# Designing an antibody against an Acidobacteriota SHSP domain

An arginine stands out among the many acidic residues of this site, offering a positive charge on a surface built largely of β-strands. It belongs to the target, an SHSP (small heat shock protein) domain-containing protein from Acidobacteriota. The binder is an antibody Fv.

Target sequence: MPVNRRLRPSQRLWCPAADVYRTNDGWIVKVDLAGVNAEDIEVSLSDRTLVISGVRRDASCGEGVTTYRLEITYSRFEKAIRFPCNIEDAHLARDYRDGLLILHLRRSNTEDCD

Starting Fv: VH: QVQLQESGPGLVKPSETLSLTCTVSGFSLTTFSTHWVRQAPGKGLEWLGVISRSGKTKYNTPFTSRLTISVDTSKNQFSLKLSSVTAADTAVYYCAREADGALRHWGQGTLVTVSS VL: EIVLTQSPDFQSVTPKEKVTITCRASQSVKEELHWYQQKPDQSPKLLIKHVTILMSGIPSRFSGSGSGTDFTLTINSLEAEDAATYYCQQGYSKPFTFGQGTKLEIK

Here is the predicted structure of the unmutated complex.
């Protein structure tokens, strides 16, 4: 088995899981960002691509601990989602609760869909 | 670390074209939308326009006939050209990077004076 | 175009007092309302994004509230360093727009 070793800081990139739903007037995107502070989340719309990015910071346990098992990735993250429609001018509404980011994308123009 | 820096002539004659460049570092212009905002002396902030990561532009209505925003991704630069300037175009010009509808990162601004 | 109207235009305040600045949008901007602080000869600084999200490094005495068309920036126990001009900005629809600004002075 290959040895699990730490990536260099510039090479650590967490890709969060996401679900995408189509609605009558656009899309709903749900992104699992457990442990991410709302201030550290950035969302970008351009052409047909939505990018969710940021950093998950390690709020370590208190003093006097040693590691036993580390499985949670604390790094920068990026999730890119490509849509069959142009979403650049979509109206975005957001909700972030319990580590789950929910985005509503509402299109004003349907002509650019495949 | 995200940085933006405006550059260009500080003085422009009336009727000529104001031309500014914003040099960026710490991010890619192919990943984030970038904006121009200006502020006349003693006045509020005025949004000028945006260029998206795909190269699509949107301009504020009063400027649609005079404003051009463009990008050179190979140089990490985007630029503003404002034609037919008057004294009313005297302002501090800022470039900024959008983060989720907000302008999180700003350049230091450059004063451009339009004077005969 | 979405017009943002701030109130008041100017306010002179004694240190330690609570300050409230309002921003009213001409139509709903949902939660796409942001607040900036600008000190003389400086670039604007993002304080709060999406109505309530305080940016890293901004003191906890700053808070935001509201939704839709009516929004408030609150400074609880004003400090001398808070003397600045404050702007709201909507990111809901292009063109993005700013309020006219609220200048705070400290007595």
């Amino acid at each position: 088995m290959p040895v699990n070793r730490r990536l260099r800081p510039s090479q650590r990139l967490w890709c969060p899981a996401a679900d995408v739903y189509r609605t009558n007037d656009g899309w709903i995107v749900k992104v699992d960002l457990a442990g991410v502070n709302a201030e550290d989340i950035e969302v970008s719309l351009s052409d047909r691509t939505l990018v969710i990015s940021g950093v998950r910071r390690d709020a370590s346990c208190g003093e006097g601990v040693t590691t036993y098992r580390l499985e949670i990735t604390y790094s920068r993250f990026e999730k890119a989602i490509r849509f069959p429609c142009n979403i650049e001018d979509a109206h975005l509404a957001r909700d972030y609760r319990d580590g789950l980011l929910i985005l509503h994308l509402r299109r004003s123009n349907t002509e650019d869909c495949d | 670390q995200v940085q933006l820096q405006e550059s260009g002539p500080g003085l422009v004659k009336p009727s000529e074209t104001l031309s500014l460049t914003c040099t960026v570092s710490g991010f890619s212009l192919t990943t984030f939308s970038t904006h121009w905002v200006r502020q006349a002396p003693g006045k509020g902030l005025e949004w000028l326009g945006v260029i998206s990561r795909s190269g699509k532009t949107k301009y504020n209505t009063p400027f649609t006939s005079r404003l051009t925003i463009s990008v050179d991704t190979s140089k990490n630069q985007f630029s503003l050209k404002l034609s037919s300037v008057t004294a009313a175009d005297t302002a501090v010009y800022y470039c900024a990077r959008e983060a989720d509808g907000a302008l999180r990162h700003w350049g230091q601004g450059t004063l451009v004076t339009v004077s005969s | 175009e979405i017009v943002l109207t701030q109130s008041p235009d100017f306010q002179s305040v004694t240190p330690k007092e609570k300050v409230t600045i309002t921003c009213r949008a001409s139509q709903s901007v949902k939660e796409e309302l942001h607040w900036y602080q600008q000190k003389p000869d400086q670039s604007p600084k993002l304080l709060i994004k999406h109505v309530t999200i305080l940016m890293s490094g901004i003191p906890s005495r700053f808070s935001g509230s509201g939704s839709g068309t009516d929004f408030t920036l609150t400074i609880n126990s004003l400090e001398a360093e808070d003397a600045a001009t404050y702007y709201c900005q909507q990111g809901y629809s292009k063109p993005f727009t700013f309020g006219q600004g609220t200048k705070l002075e400290i007595k």

Residues are numbered sequentially along each chain, not by an antibody scheme, and that target arginine is Arg94. All structures and binding changes here are computational predictions, not observations. Each mutant is compared with the baseline, the best design so far, and its mutations carry forward only if it becomes the new baseline.

## 1. Heavy-chain serine 33 to glycine

Heavy-chain Ser33, in CDR-H1, has no stable contact with the target. With glycine, the modelled interface is essentially unchanged. Gly33 makes no stable contact either, and gains at heavy-chain Asp100 may offset losses around target Ser46 and Thr49.

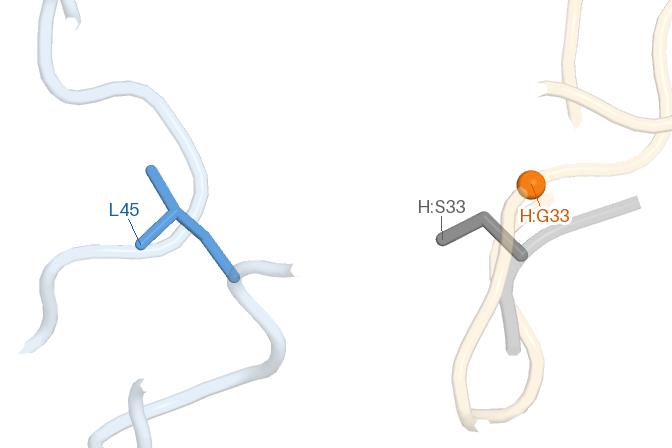
Heavy-chain serine 33 (gray) to glycine (orange), with target Leu45 in blue. Dashes in these pictures mark polar contacts in a single prediction; the text follows the consensus of the predictions, so the two can differ.

## 2. Light-chain tyrosine 92 to isoleucine

In CDR-L3, light-chain Tyr92 rests against target His91. Isoleucine makes the modelled interface deteriorate. No reliable pose emerges, but a flat ring plausibly suits the histidine better than a branched side chain.

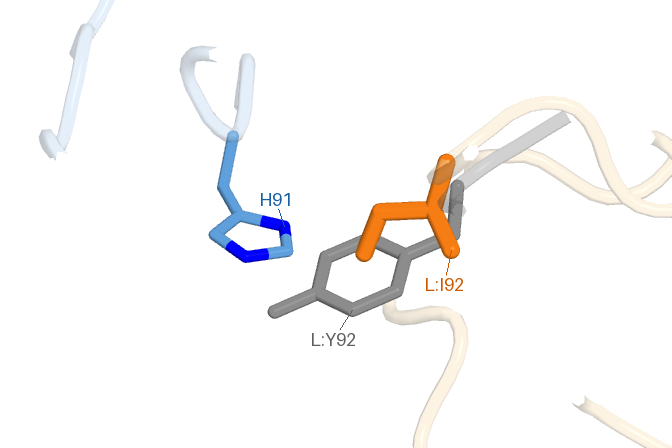
Light-chain tyrosine 92 to isoleucine, with target His91.

## 3. Light-chain lysine 49 to histidine

Light-chain Lys49, a framework residue, lies against target Glu39 and hydrogen-bonds to the backbone of Glu39 and Ile41. The modelled interface deteriorates sharply in this mutant. Its placement is uncertain, though histidine is probably too short to reach both backbone groups.

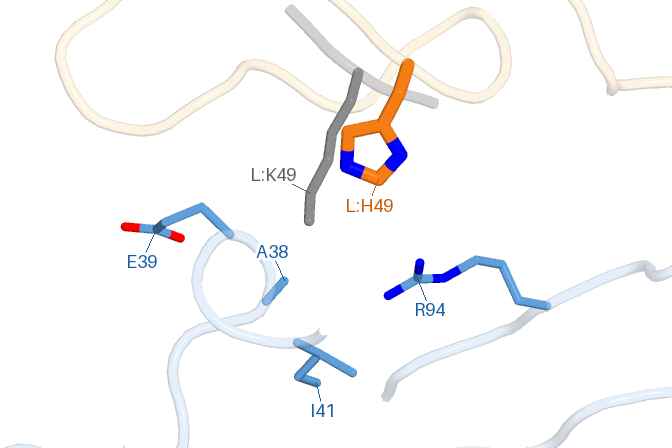
Light-chain lysine 49 to histidine, with target Ala38, Glu39, Ile41 and Arg94.

## 4. Heavy-chain serine 54 to leucine

Heavy-chain Ser54, in CDR-H2, hydrogen-bonds to target Glu88 and, through its own backbone, to Ser46. Leucine brings a large deterioration of the modelled interface and leaves the pose unresolved. Losing the hydroxyl and adding nonpolar bulk beside an acid are likely causes.

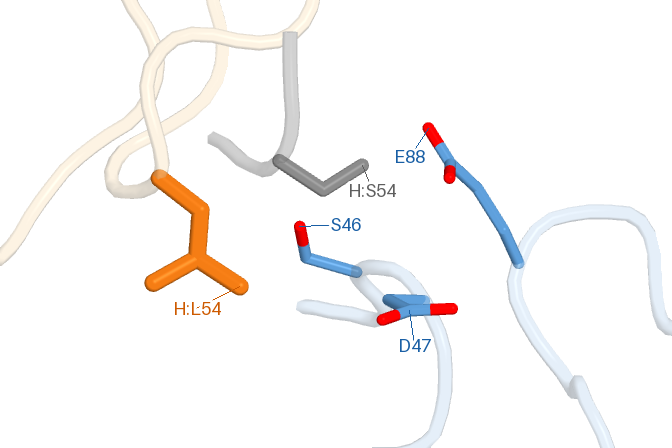
Heavy-chain serine 54 to leucine, with target Ser46, Asp47 and Glu88.

## 5. Heavy-chain aspartate 100 to glutamate

From CDR-H3, heavy-chain Asp100 forms a salt bridge with target Arg94 and sits against Val43, sharing a backbone hydrogen bond with it. The modelled interface deteriorates with glutamate. The new contacts are uncertain, but since the charge is preserved, the extra length may be at fault.

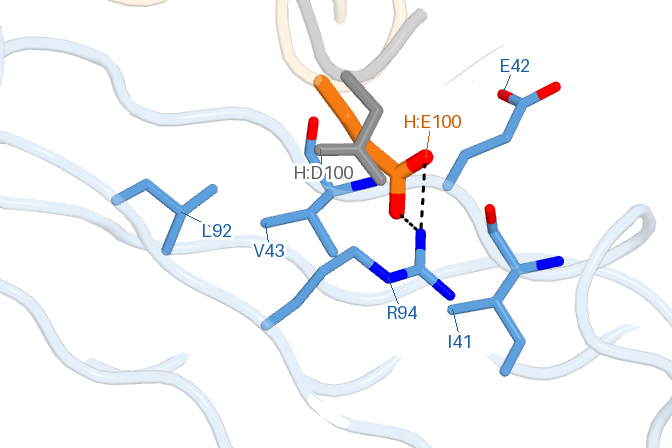
Heavy-chain aspartate 100 to glutamate, with target Glu42, Val43 and Arg94.

## 6. Heavy-chain arginine 53 to leucine and alanine 99 to arginine

Heavy-chain Arg53, in CDR-H2, touches target Ser46, Thr49 and Val51, hydrogen-bonding to the first two. Heavy-chain Ala99, in CDR-H3, meets target Glu42. With both replaced, the modelled interface deteriorates greatly. There is no dependable pose to explain this, and neither mutation can be blamed alone.

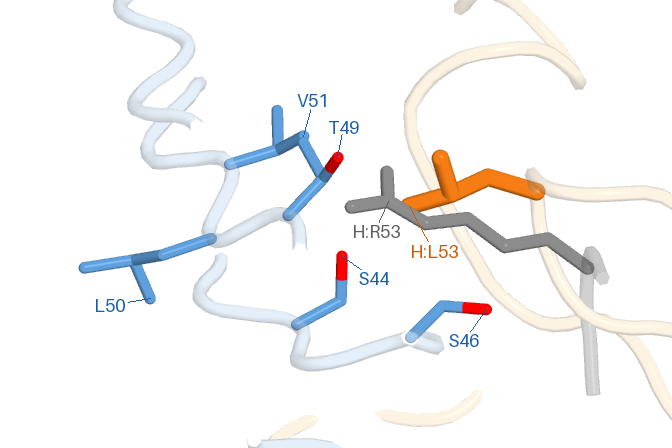
Heavy-chain arginine 53 to leucine, with target Ser46, Thr49 and Val51.

## 7. Heavy-chain serine 52 to histidine

Heavy-chain Ser52, in CDR-H2, hydrogen-bonds to target Glu88. Histidine causes the modelled interface to deteriorate severely. The Fv cannot be placed with confidence; perhaps the rigid ring cannot fit while presenting a donor to the glutamate.

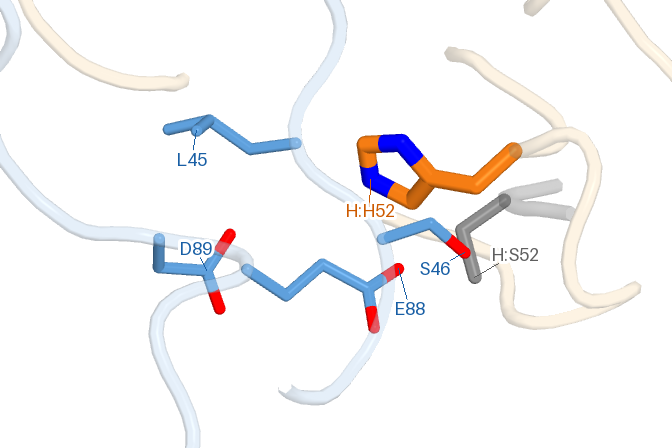
Heavy-chain serine 52 to histidine, with target Ser46, Glu88 and Asp89.

## 8. Light-chain glutamate 32 to tyrosine

Light-chain Glu32, in CDR-L1, makes a salt bridge with target Arg94. The modelled interface deteriorates steeply on mutation to tyrosine. No trustworthy pose results, but trading the arginine's acidic partner for a bulky neutral ring is a plausible cause.

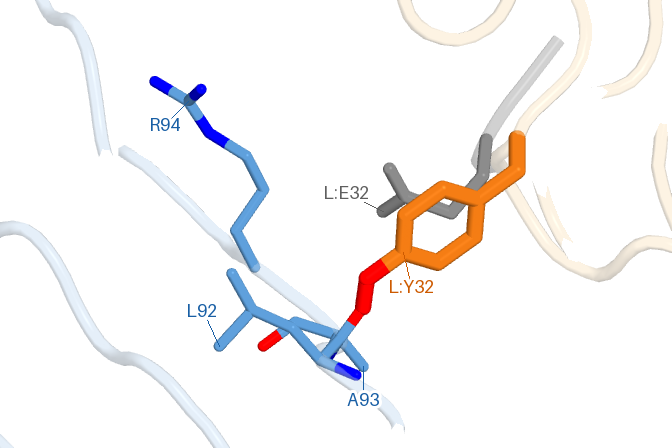
Light-chain glutamate 32 to tyrosine, with target Leu92, Ala93 and Arg94.

## 9. Heavy-chain lysine 56 to arginine

In CDR-H2, heavy-chain Lys56 leans on target Glu88. With arginine the modelled interface improves, and this mutant becomes the baseline. Arg56 keeps that contact and adds a salt bridge to target Asp47. Its longer reach and broader charged group probably suit these acidic loops.

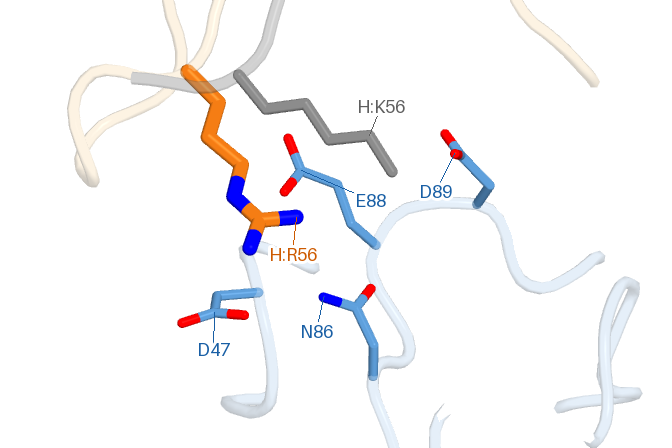
Heavy-chain lysine 56 to arginine, with target Asp47, Glu88 and Asp89.

## 10. Light-chain lysine 30 to glutamate and glutamate 32 to aspartate

Within CDR-L1, light-chain Lys30 only grazes target Leu92, while Glu32 pairs with target Arg94. The modelled interface improves, so both mutations enter the baseline.

Glu30 forms a salt bridge with target Arg106, whereas Asp32 merely brushes target Leu92 in this model. Elsewhere, the heavy chain gains contacts with target Glu42, Val43 and Ser44, while contacts from heavy-chain Arg53 to target Val51 and light-chain Ser56 to target Glu39 disappear. The charge reversal is an attractive explanation, but neither mutation is tested alone.

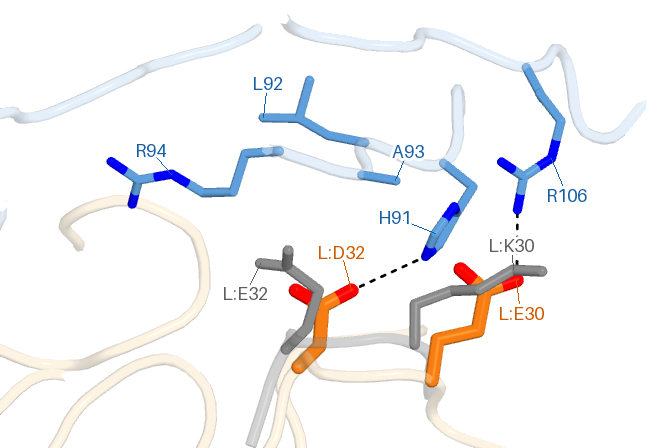
Light-chain lysine 30 to glutamate and glutamate 32 to aspartate, with target Leu92, Arg94 and Arg106.

## 11. Light-chain methionine 55 to asparagine

Light-chain Met55, in CDR-L2, has only marginal contact with target Glu39. The modelled interface deteriorates heavily with asparagine, and no pose is credible. So faint a contact does not explain the loss; methionine may instead support the loop's shape.

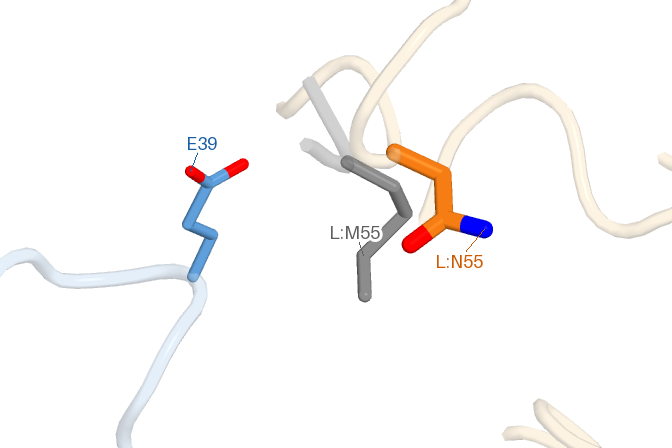
Light-chain methionine 55 to asparagine, with target Glu39.

## 12. Heavy-chain arginine 56 to leucine and light-chain isoleucine 53 to glycine

In the current baseline, heavy-chain Arg56 just skims target Asn86 and Glu88, and light-chain Ile53, in CDR-L2, covers target Ala38 and Glu39. Together the mutations make the modelled interface deteriorate sharply. The pose is uncertain, and lost charge, lost packing or both could be responsible.

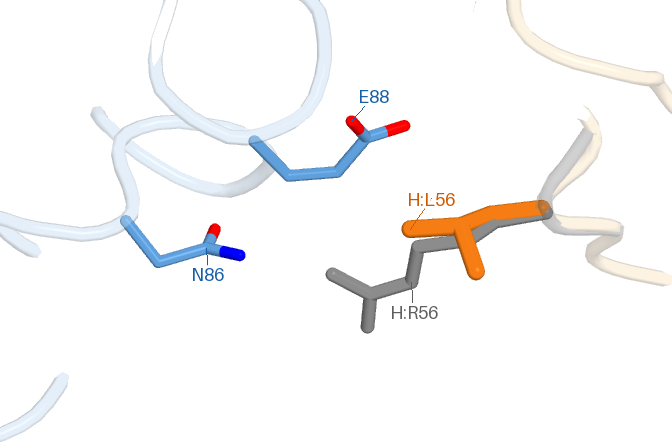
Heavy-chain arginine 56 to leucine, laid onto the earlier design's pose, with target Asn86 and Glu88.

## 13. Heavy-chain serine 52 to arginine and light-chain leucine 54 to lysine

Heavy-chain Ser52 now touches target Ser46 and Glu88 only lightly, and light-chain Leu54, in CDR-L2, grazes target Glu39. The modelled interface holds about level, so the baseline stays. Arg52 forms a salt bridge with Glu88, while Lys54 remains peripheral. Contacts lost by heavy-chain Phe32 and Arg53 may cancel the gain. Arginine's flexibility might explain why it is tolerated where histidine is not.

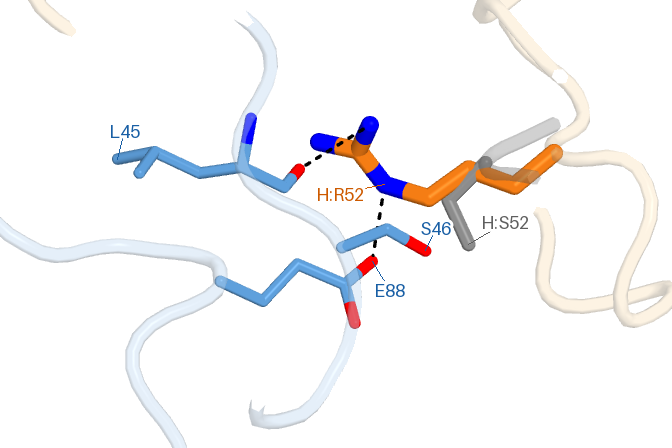
Heavy-chain serine 52 to arginine, with target Leu45, Ser46 and Glu88.

## 14. Heavy-chain arginine 53 to proline

Heavy-chain Arg53 lies across target Ser46 and Thr49 and hydrogen-bonds to the Thr49 backbone. Proline improves the modelled interface greatly and joins the baseline.

Pro53 touches only Ser46, but other heavy-chain residues gain: Thr31 packs against target Val51, Ser54 hydrogen-bonds to target Glu88, and Arg56 forms a salt bridge with target Asp89. Proline restricts the backbone and may hold CDR-H2 in a shape that positions its neighbours well.

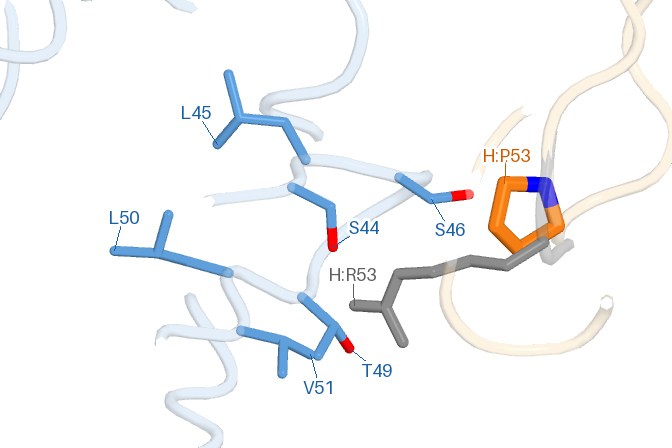
Heavy-chain arginine 53 to proline, with target Ser46, Thr49 and Val51.

## 15. Heavy-chain arginine 104 to serine

Heavy-chain Arg104, in CDR-H3, forms a salt bridge with target Glu42 in the starting design but hardly reaches it in this baseline. Serine leaves the modelled interface much the same and is not kept. Its contact is equally faint, and heavy-chain Arg97 probably suffices as the partner for Glu42.

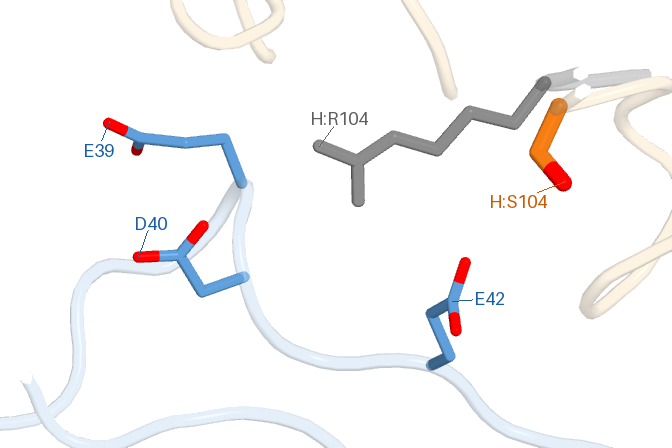
Heavy-chain arginine 104 to serine, with target Glu39, Asp40 and Glu42.

## What the target wants

Mutant 14 is the best design overall, with a confidently modelled interface far better than the starting one. It carries heavy-chain Pro53 and Arg56 with light-chain Glu30 and Asp32.

Final Fv: VH: QVQLQESGPGLVKPSETLSLTCTVSGFSLTTFSTHWVRQAPGKGLEWLGVISPSGRTKYNTPFTSRLTISVDTSKNQFSLKLSSVTAADTAVYYCAREADGALRHWGQGTLVTVSS VL: EIVLTQSPDFQSVTPKEKVTITCRASQSVEEDLHWYQQKPDQSPKLLIKHVTILMSGIPSRFSGSGSGTDFTLTINSLEAEDAATYYCQQGYSKPFTFGQGTKLEIK

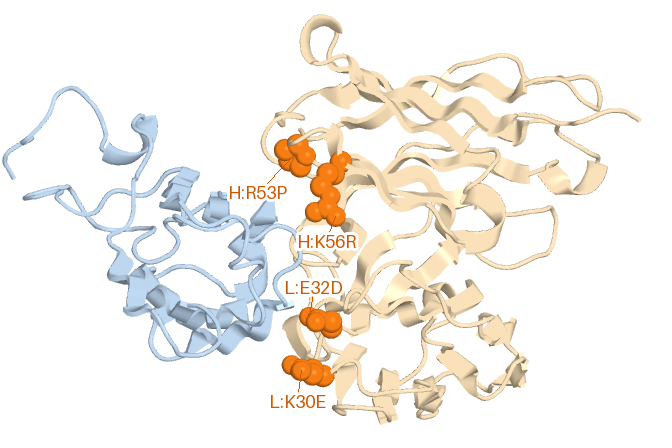
The final complex, with the target pale blue, the binder pale orange and side chains that differ from the start as orange spheres.

The predictions favor acids facing the target's arginines. In the final model, heavy-chain Asp100 and light-chain Asp32 both pair with Arg94, and light-chain Glu30 pairs with Arg106. Target His91 takes a hydrogen bond from light-chain Asp32 and aromatic packing from light-chain Tyr92.

Opposite the target's acids, they favor hydrogen-bond donors and positive charge: heavy-chain Ser52, Ser54 and Arg56 at Glu88 and Asp89, with proline at 53 in the same binder loop, and heavy-chain Arg97 at Glu42. Around target Ala38 and Glu39, they favor the long light-chain Lys49 alongside nonpolar Ile53 and Met55.

Heavy-chain positions 33 and 104 tolerate the small residues tried. The predictions argue against histidine at heavy-chain 52 or light-chain 49, leucine at heavy-chain 54, a longer acid at heavy-chain 100, and light-chain tyrosine at 32, asparagine at 55 or isoleucine at 92.